# Reshaping a nanobody against a YxeA family protein

An aspartate lies on a strand of the target, a YxeA family protein from Bacillales, bringing negative charge to a site that also offers tyrosine, methionine and leucine. The binder that faces this mixed surface is a nanobody. Nothing here is measured at the bench: all structures and binding outcomes come from a model.

Target sequence: MKKKIGWIIATSTALIAAAPLYYFITLSLYEPSEDLYHFPVPTHAKLVGDNEHGHQYDWSRASEENGIPYGFEMVLKANGWEKGEREGASVYYTKGDHTIDLMSTSKHLDILRVDR

Starting nanobody: EVQLVESGGGLVQPGGSLRLSCAASGFTSSDYKMSWVRQAPGKGLEWVATINLWNDITDYVDSVKGRFTISRDNAKKSLYLQMNSLRAEDTAVYYCAKYEVIGGRVIVAYRGQGTLVTVSS

Predicted starting complex, target first:
């Protein structure tokens, strides 16, 4: 009886500790982009375009139907970006006076400064 | 000021084609998207298609993918919607529209008077 209670406490403690670990690991998959007002960008996304309007990336996890992964949404919120409305493949994000059009299509990610 | 004038609507049989036009003026370099929206009788506005004016990437609502094509002519300052394989459910007033994004809200800032498309036998 005491041994079963010890296992229940140990497994419950391990599950509680896993949530912060998952959160911090997820944060590490994204890096701020200075040209995009420190908007988080996936570290595995490959920059394929950089112009006066923003950045374009190839990113295997980008999808039109599913949008961005939940972890990316978590990181955006953790960095102060508020999710706005969706129009087609675009979701608008705001932080202070800045607005970003995050457009996710199949294996492609556009991150555009729309308040320039 | 932005001015938008739609044309090209009419009566067409199912399976037919129409090409809608939108004459657009008053845009600035910060204006980067144009859209077609439609309103069927007794319904709200439905987004149909968008074209990004900076890179020509297009996007469509699922119900029209493969049948409709949005395009533009920079020299003529015109926006087009080529509609093929029309169905009865495509019956609506079609508008070209410019959205504005204010504080993360997307609002329809400008649209024209609309052009009626009727798909009926």
């Amino acid at each position: 009886m005491k041994k079963k209670i010890g296992w229940i406490i140990a497994t419950s403690t391990a599950l509680i500790a896993a949530a912060p670990l998952y959160y911090f690991i997820t944060l590490s998959l994204y890096e701020p982009s200075e040209d995009l007002y420190h908007f988080p960008v996936p570290t595995h996304a490959k920059l394929v375009g950089d112009n006066e309007h923003g950045h374009q990336y190839d990113w295997s996890r980008a999808s039109e139907e599913n949008g961005i992964p939940y972890g990316f949404e978590m990181v955006l919120k953790a960095n102060g970006w508020e999710k706005g409305e969706r129009e087609g493949a675009s979701v608008y994000y705001t932080k202070g006076d800045h607005t970003i059009d995050l457009m996710s299509t199949s294996k492609h990610l556009d991150i555009l400064r729309v308040d320039r | 000021e932005v001015q938008l004038v739609e044309s090209g609507g009419g009566l067409v049989q199912p399976g037919g084609s129409l090409r809608l036009s939108c004459a657009a003026s008053g845009f600035t370099s910060s204006d980067y998207k144009m859209s077609w929206v439609r309103q069927a009788p007794g319904k709200g506005l439905e987004w149909v298609a968008t074209i990004n004016l900076w890179n020509d990437i297009t996007d469509y609502v699922d119900s029209v993918k493969g049948r409709f094509t949005i395009s533009r002519d920079n020299a003529k300052k015109s926006l087009y919607l080529q509609m093929n394989s029309l169905r009865a459910e495509d019956t609506a007033v079609y508008y070209c529209a410019k959205y504005e994004v204010i504080g993360g809200r997307v609002i329809v800032a400008y649209r024209g008077q609309g052009t009626l498309v009727t798909v009926s036998s």

Residues are numbered sequentially, without an antibody numbering scheme. All three binding loops, CDR1 to CDR3, meet the target, as does part of the framework. Each variant is built from and compared with the incumbent, the best design so far.

## Variant 1

The binder takes Thr50 to Arg, Trp54 to Leu, Asn55 to Leu and Val106 to Tyr. Thr50 grazes target Glu87, Trp54 rests against target His53 and Leu112, Asn55 hydrogen-bonds to target Asp110, and Val106 meets target Glu85 and Tyr92.

Predicted affinity falls. The model cannot place this variant reliably, and no single replacement can be blamed.

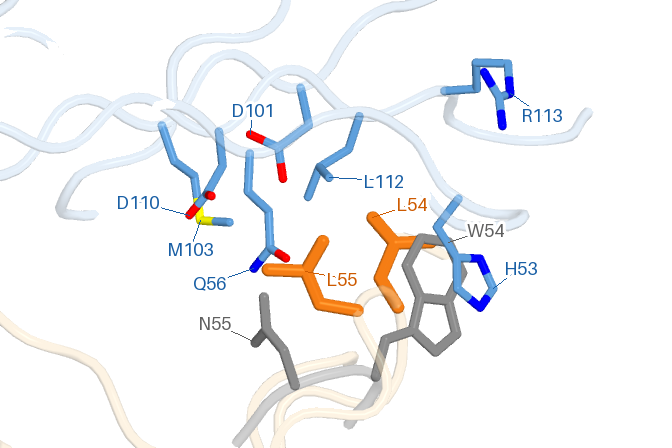
Binder Trp54 to Leu and Asn55 to Leu near target His53, Asp110 and Leu112, with old side chains gray, new ones orange and target residues blue. Dashes in these pictures mark polar contacts in a single prediction; the text follows the consensus of the predictions, so the two can differ.

## Variant 2

In the binder's CDR3, Gly103 to Lys adds a long, charged side chain at a position that only brushes target Thr94.

Predicted affinity holds about level, and the incumbent stays. The lysine finds no lasting partner. Elsewhere, binder Lys33 and Trp54 gain contacts with target Tyr92 and Val114 respectively, while binder Tyr32 leaves target Asp101, changes that may offset one another.

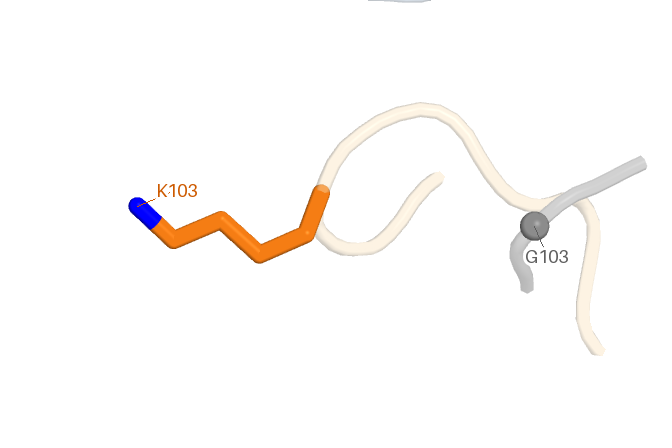
Binder Gly103 to Lys, with the old binder laid onto the new pose and no target residue close enough to draw.

## Variant 3

This variant combines binder Tyr32 to Leu, Lys33 to Phe, Ile57 to Lys and Gly103 to Leu. Tyr32 and Lys33 both engage target Asp101, Ile57 leans on target Met103, and Gly103 skims target Thr94.

By the model, it is less likely to bind, and its position is uncertain. Removing both polar partners of the aspartate is one plausible cause.

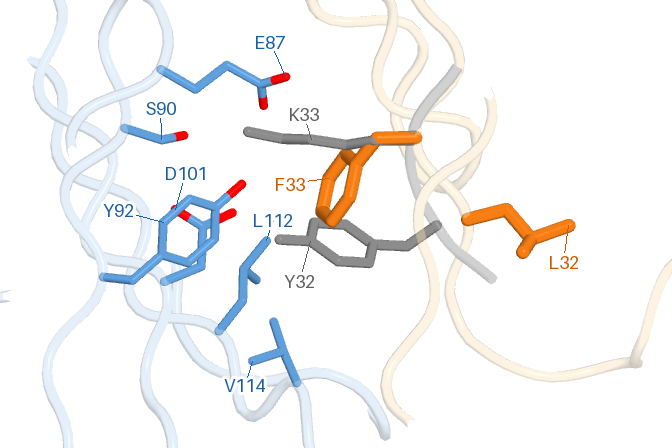
Binder Lys33 to Phe and Tyr32 to Leu, laid onto the earlier pose near target Ser90, Tyr92 and Asp101.

## Variant 4

The binder replacements are Ser35 to Gly, Trp54 to Arg, Gly103 to Arg and Gly104 to Tyr. Ser35 and Gly103 hardly reach the target, Trp54 covers target His53 and Leu112, and Gly104 shares a backbone hydrogen bond with target Glu85.

The result is a fall in predicted affinity, with no dependable structure. Losing the tryptophan's broad ring may contribute, though its effect is not isolated.

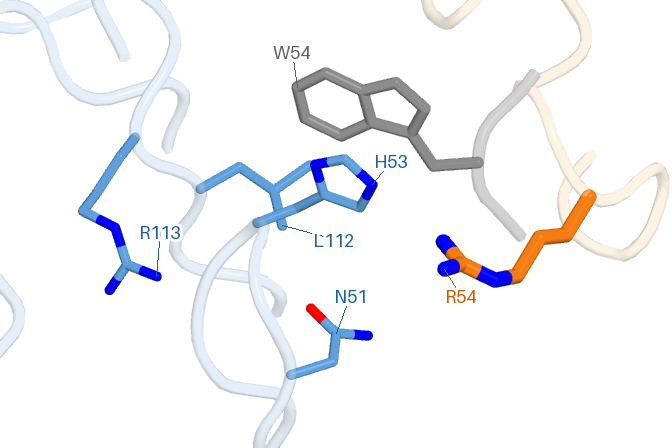
Binder Trp54 to Arg, laid onto the earlier pose beside target His53 and Leu112.

## Variant 5

Binder Lys33 to Asn comes alone. This CDR1 lysine forms a salt bridge with target Asp101 and a hydrogen bond with target Ser90.

Predicted affinity drops, and the model no longer settles on a placement. Asparagine can form hydrogen bonds but is shorter and neutral, which suggests that reach, positive charge or both matter here.

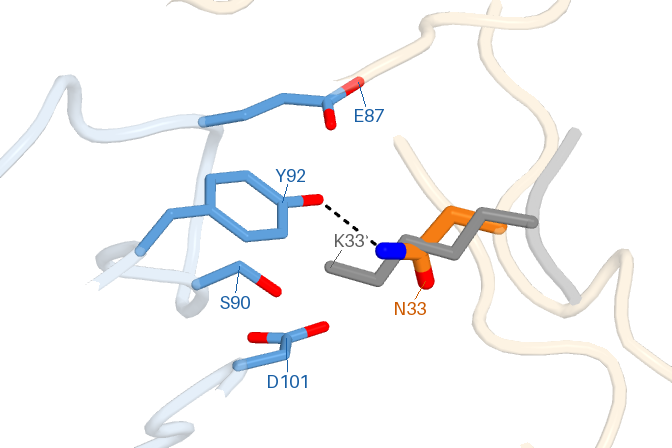
Binder Lys33 to Asn among target Glu87, Ser90, Tyr92 and Asp101.

## Variant 6

The binder receives Ser35 to Ala, Asn52 to Tyr, Asn55 to Gln and Gly104 to Asp. Ser35 and Asn52 lightly touch target Glu87 and Leu112 respectively. Asn55 bonds to target Asp110, and Gly104 to the backbone of target Glu85.

The model judges binding less likely. Without a trustworthy complex, contacts cannot explain why.

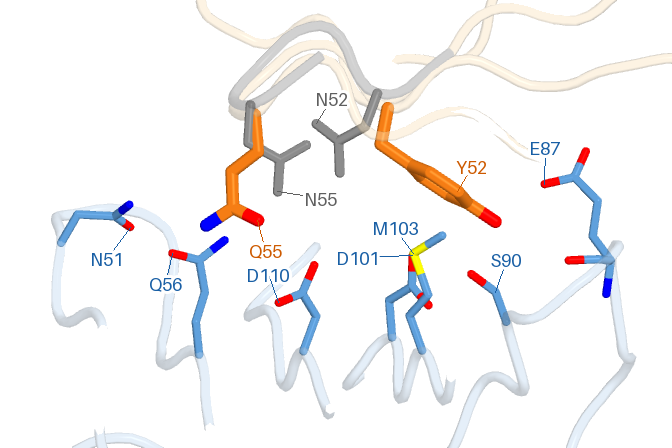
Binder Asn52 to Tyr and Asn55 to Gln, laid onto the earlier pose near target Gln56, Met103 and Asp110.

## Variant 7

Binder Tyr32 to Val, Asn55 to Gln, Asp59 to Glu and Tyr99 to Arg arrive together. The old residues each lie by a target acid: Asp101, Asp110, Glu64 and Glu87, in that order. Binder Asp59 also hydrogen-bonds to the backbone of target Ala89.

Predicted affinity declines, leaving the arrangement unresolved. Arginine might seem a good partner for target Glu87, but any benefit cannot be separated from the other replacements.

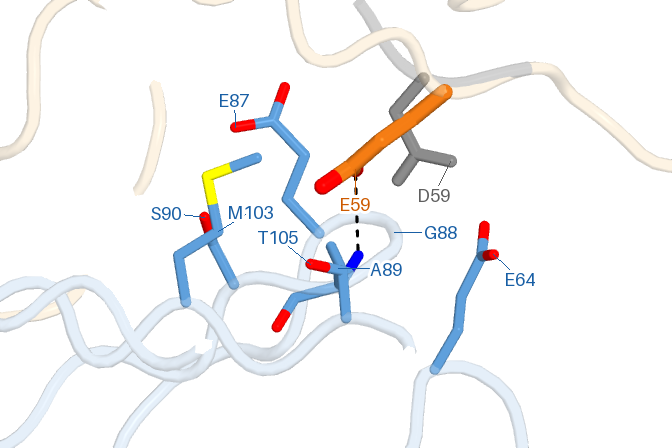
Binder Asp59 to Glu beside target Glu64, Gly88 and Ala89.

## Variant 8

Binder Arg105 to Leu removes a CDR3 charge that makes only glancing contact with target Glu85.

The variant is about as likely to bind, by the model, and is not kept. Leucine makes no steady contact, and binder Asn55 and Ile57 lose touch with target Asp110 and Met103 respectively. The arginine appears to contribute little.

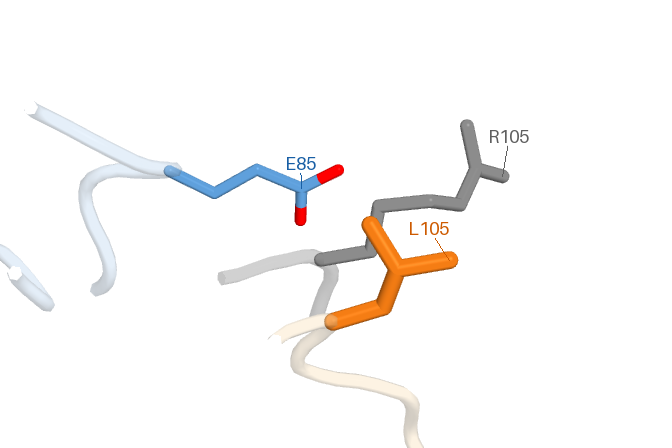
Binder Arg105 to Leu near target Glu85.

## Variant 9

Binder Arg105 to Tyr puts an aromatic ring at the same position, on the fringe of target Glu85.

Predicted affinity scarcely moves, so the incumbent stands. The tyrosine just reaches target Val114, and the same contacts of binder Asn55 and Ile57 disappear. Similar results for such different side chains suggest a peripheral position.

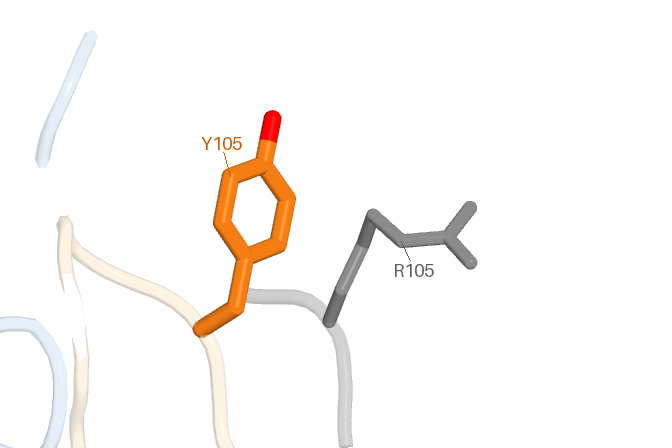
Binder Arg105 to Tyr, with the old binder laid onto the new pose and no target residue near enough to show.

## Variant 10

The sole replacement is binder Tyr32 to Ile. The tyrosine hydrogen-bonds to target Asp101 and lies against that residue and target Leu112 and Val114.

Binding becomes less likely in the model, and no clear placement emerges. Isoleucine is hydrophobic but lacks the ring and hydroxyl, so it probably cannot span the same patch.

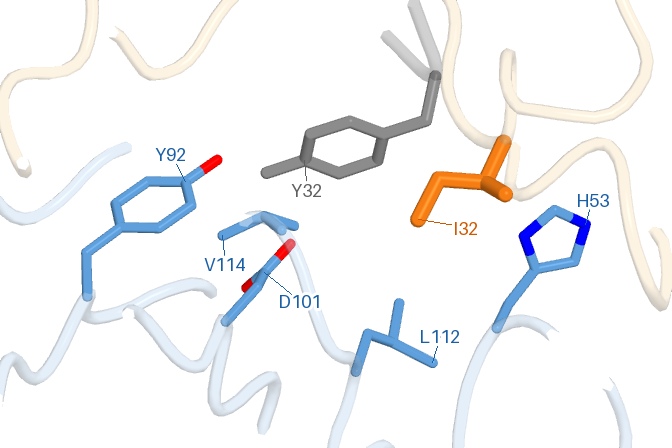
Binder Tyr32 to Ile facing target Asp101, Leu112 and Val114.

## Variant 11

Binder Tyr99 to Gly and Arg105 to Gly remove two CDR3 side chains. Tyr99 sits against target Glu87, while Arg105 grazes target Glu85.

Predicted affinity goes down, and the complex is poorly defined. Since position 105 tolerates other replacements, the missing tyrosine is the likelier cause, although two glycines could also loosen the loop.

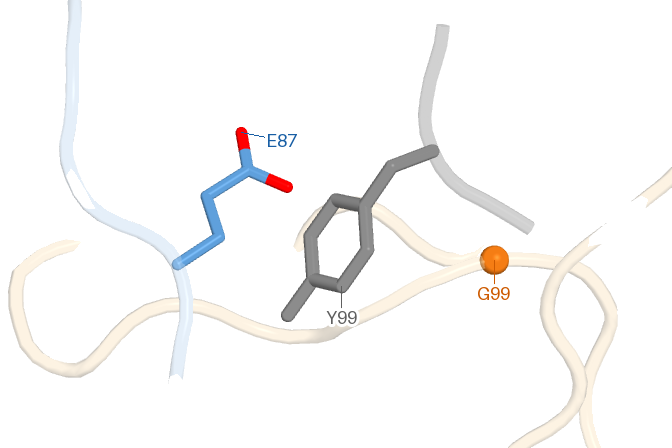
Binder Tyr99 to Gly beside target Glu87.

## Variant 12

Binder Tyr32 to Val now appears alone, replacing the ring that contacts target Asp101, Leu112 and Val114.

The model predicts lower affinity and offers no reliable geometry. Together with the isoleucine result, this suggests that a branched aliphatic side chain cannot stand in for this tyrosine.

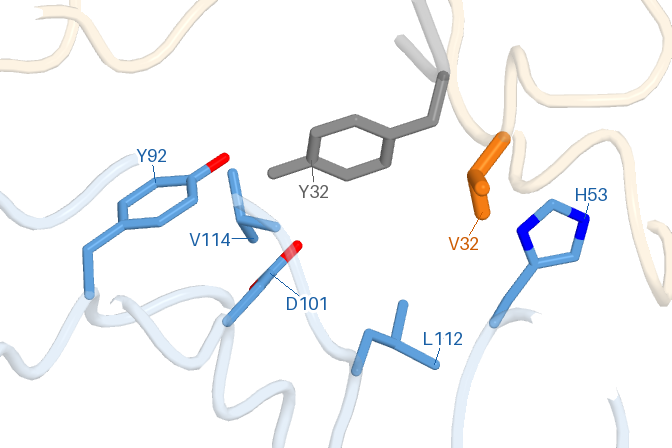
Binder Tyr32 to Val facing target Asp101, Leu112 and Val114.

## Variant 13

The binder carries Tyr32 to Val, Lys33 to Asn, Val101 to Phe and Gly103 to Gln. Tyr32 and Lys33 hold target Asp101, Val101 touches target Tyr92, and Gly103 brushes target Thr94.

Predicted affinity falls, with no convincing placement. The first two replacements are each unfavorable alone, and the CDR3 replacements evidently do not rescue them.

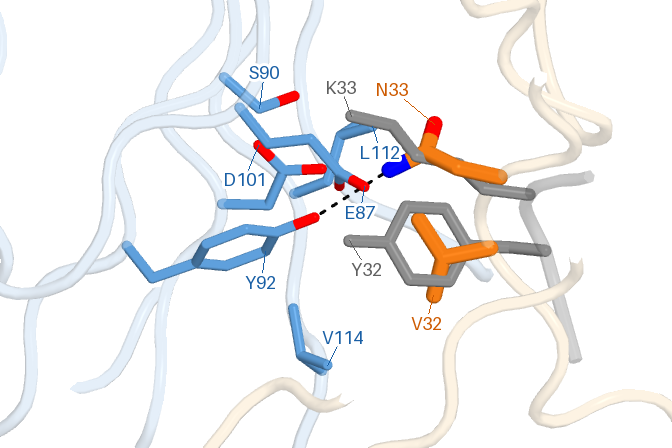
Binder Lys33 to Asn and Tyr32 to Val near target Ser90, Tyr92 and Asp101.

## Variant 14

In CDR2, binder Asn55 to Val exchanges an amide that hydrogen-bonds to target Asp110 for a small hydrophobic group.

Predicted affinity rises sharply, and this variant becomes the incumbent. Val55 nestles against target Gln56 and Leu112. Binder Asn52 now meets target Met103, binder Trp54 reaches target Val114, and binder Lys33 hydrogen-bonds to target Tyr92.

A surface hydrogen bond competes with water and often yields little. Covering the target's leucine with a nonpolar side chain probably gains more, and may seat the whole loop better.

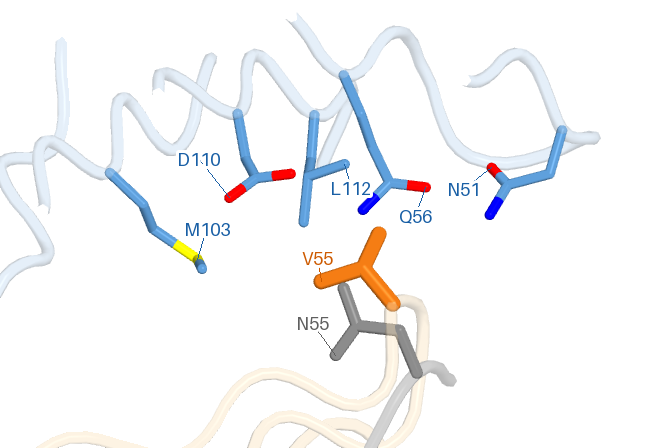
Binder Asn55 to Val among target Gln56, Asp110 and Leu112.

## Variant 15

Binder Lys33 to Asp reverses a charge. In the new incumbent, the lysine forms a salt bridge with target Glu87 and hydrogen bonds with target Ser90 and Tyr92.

By the model, the variant is far less likely to bind, and it cannot be positioned with confidence. A short acid probably forfeits those bonds and is repelled by target Glu87 and Asp101.

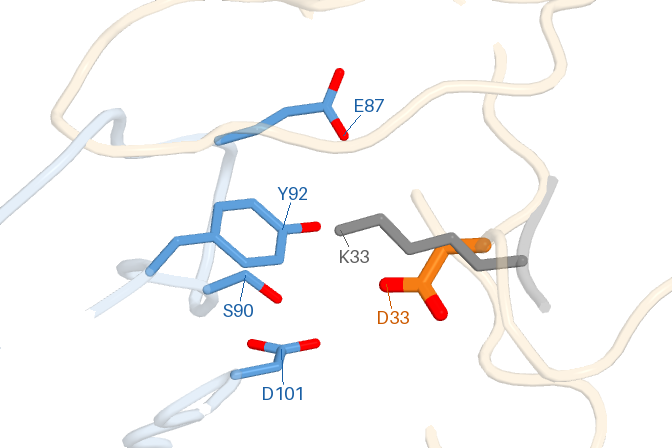
Binder Lys33 to Asp, laid onto the earlier pose among target Glu87, Ser90, Tyr92 and Asp101.

## Variant 16

Binder Gly104 to Glu alters a CDR3 residue that now only skims target Asp115.

Predicted affinity is essentially unchanged, and the glycine stays. The glutamate grazes target Val114 and Asp115, while binder Asp59 gains packing against target Ala89. The new charge may remain too exposed to water to matter.

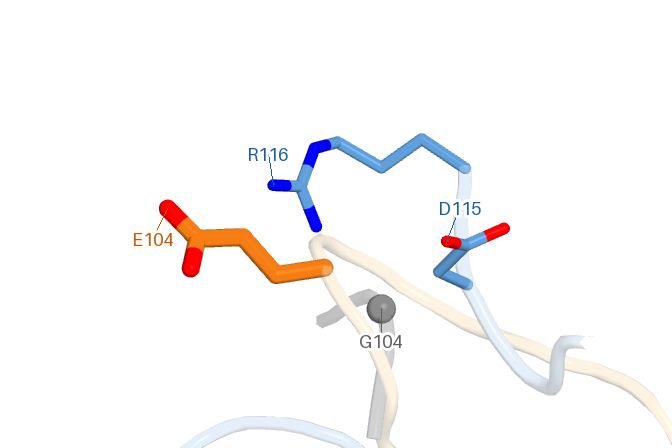
Binder Gly104 to Glu near target Asp115 and Arg116.

## Variant 17

Binder Ile57 to Phe is paired with Arg105 to Gly. Ile57 rests on target Met103, and Arg105 has no stable partner.

Predicted affinity rises, and both replacements join Val55 in the incumbent. Phe57 spreads across target Ala89, Met103 and Thr105, the Gly105 backbone hydrogen-bonds to target Thr99, and binder Val55 also reaches target Met103. Wider coverage, the new backbone bond or both could explain the gain.

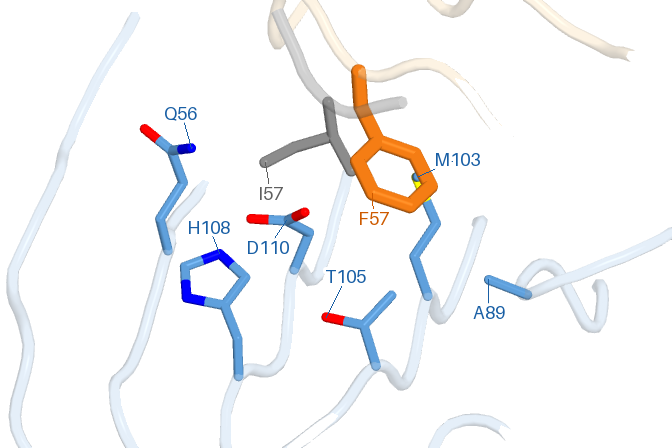
Binder Ile57 to Phe beside target Ala89, Met103 and Thr105.

## Variant 18

The binder takes Lys33 to Phe and Gly105 to Asn. In this incumbent, Lys33 hydrogen-bonds to target Tyr92, and the Gly105 backbone to target Thr99.

A steep fall in predicted affinity follows, and the nanobody shifts. Phe33 lies against target Glu87, and Asn105 hardly reaches target Glu85. Binder Tyr32 and Val101 gain packing, but binder Trp47 leaves target Glu87 and Gly88, and binder Asp59 loses its bond to target Ala89. Earlier results point toward the lost lysine, though the asparagine may share responsibility.

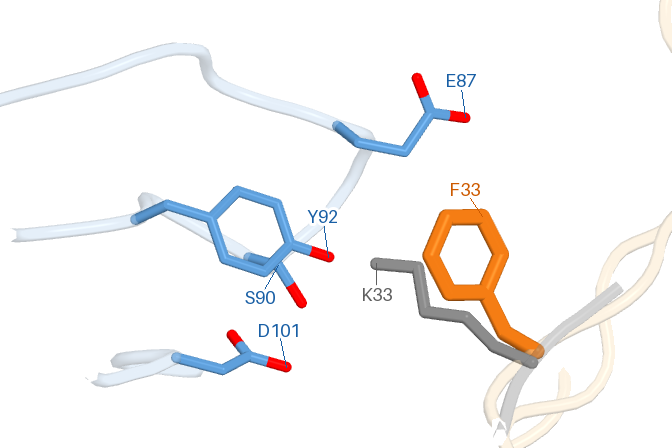
Binder Lys33 to Phe among target Glu87, Ser90, Tyr92 and Asp101.

## Variant 19

The binder replacements are Phe57 to Arg, Val101 to Tyr, Gly105 to Arg and Ile107 to Val. Phe57 covers target Ala89, Met103 and Thr105, and Gly105 bonds to target Thr99. Val101 and Ile107 touch target Val114, with Ile107 also meeting target Tyr92.

The model finds binding more likely, making this the incumbent. Arg57 lies along target Met103, Thr105 and His108 and forms a salt bridge with target Asp110. Tyr101 hydrogen-bonds to target Thr99 and contacts target Val114 and Asp115. Binder Arg105 and Val107 have no lasting partners.

Arginine plausibly suits position 57 because its long stem preserves packing while its charged tip reaches an acid. Its share of the gain is not isolated, however.

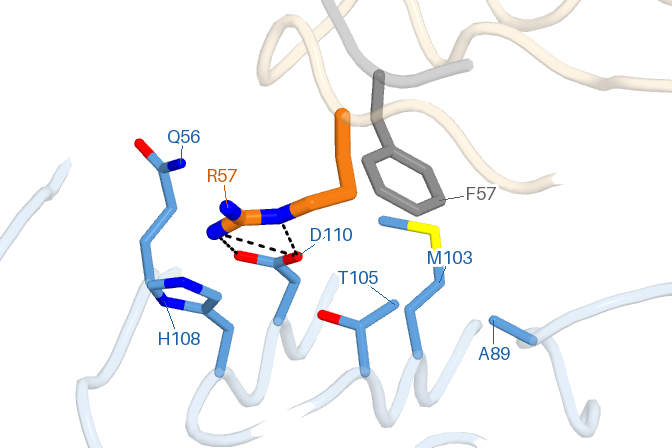
Binder Phe57 to Arg beside target Met103, Thr105, His108 and Asp110.

## The resulting design

Variant 19 is the best overall, with predicted affinity far above the start and a confidently modelled interface. It carries Asn55 to Val, Ile57 to Arg, Val101 to Tyr and Ile107 to Val, while position 105 has returned to arginine.

Final nanobody: EVQLVESGGGLVQPGGSLRLSCAASGFTSSDYKMSWVRQAPGKGLEWVATINLWVDRTDYVDSVKGRFTISRDNAKKSLYLQMNSLRAEDTAVYYCAKYEYIGGRVVVAYRGQGTLVTVSS

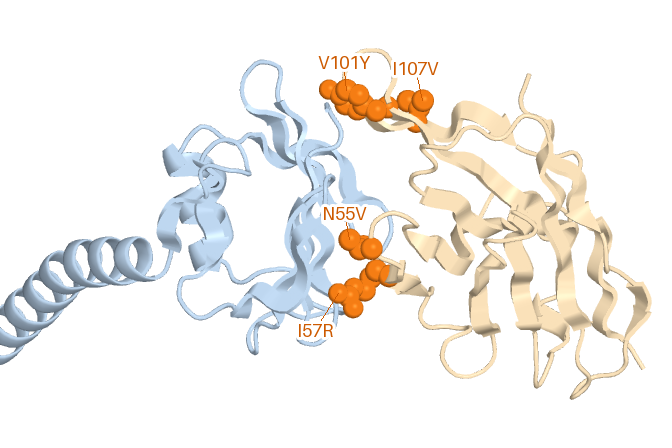
The whole final complex, with the target pale blue, the binder pale orange and side chains that differ from the start as orange spheres.

## What this target wants

The predictions favor keeping binder Tyr32 and Lys33, a hydroxyl-bearing ring and a long positive side chain that meet at target Asp101. They also favor a small hydrophobic residue at binder position 55, against target Gln56 and Leu112. Valine there is the only gain traced to a single replacement.

With less certainty, they favor a large side chain at binder position 57 that covers target Met103 and Thr105, with arginine also reaching target Asp110, and a tyrosine at binder position 101 facing target Thr99. Binder Trp54 and Tyr99 seem worth preserving, although each is replaced only in combination.

Binder positions 103 to 105 tolerate the single replacements tried but gain nothing from them. The predictions argue most clearly against branched aliphatic residues at binder position 32 and against removing or, above all, reversing the charge at position 33.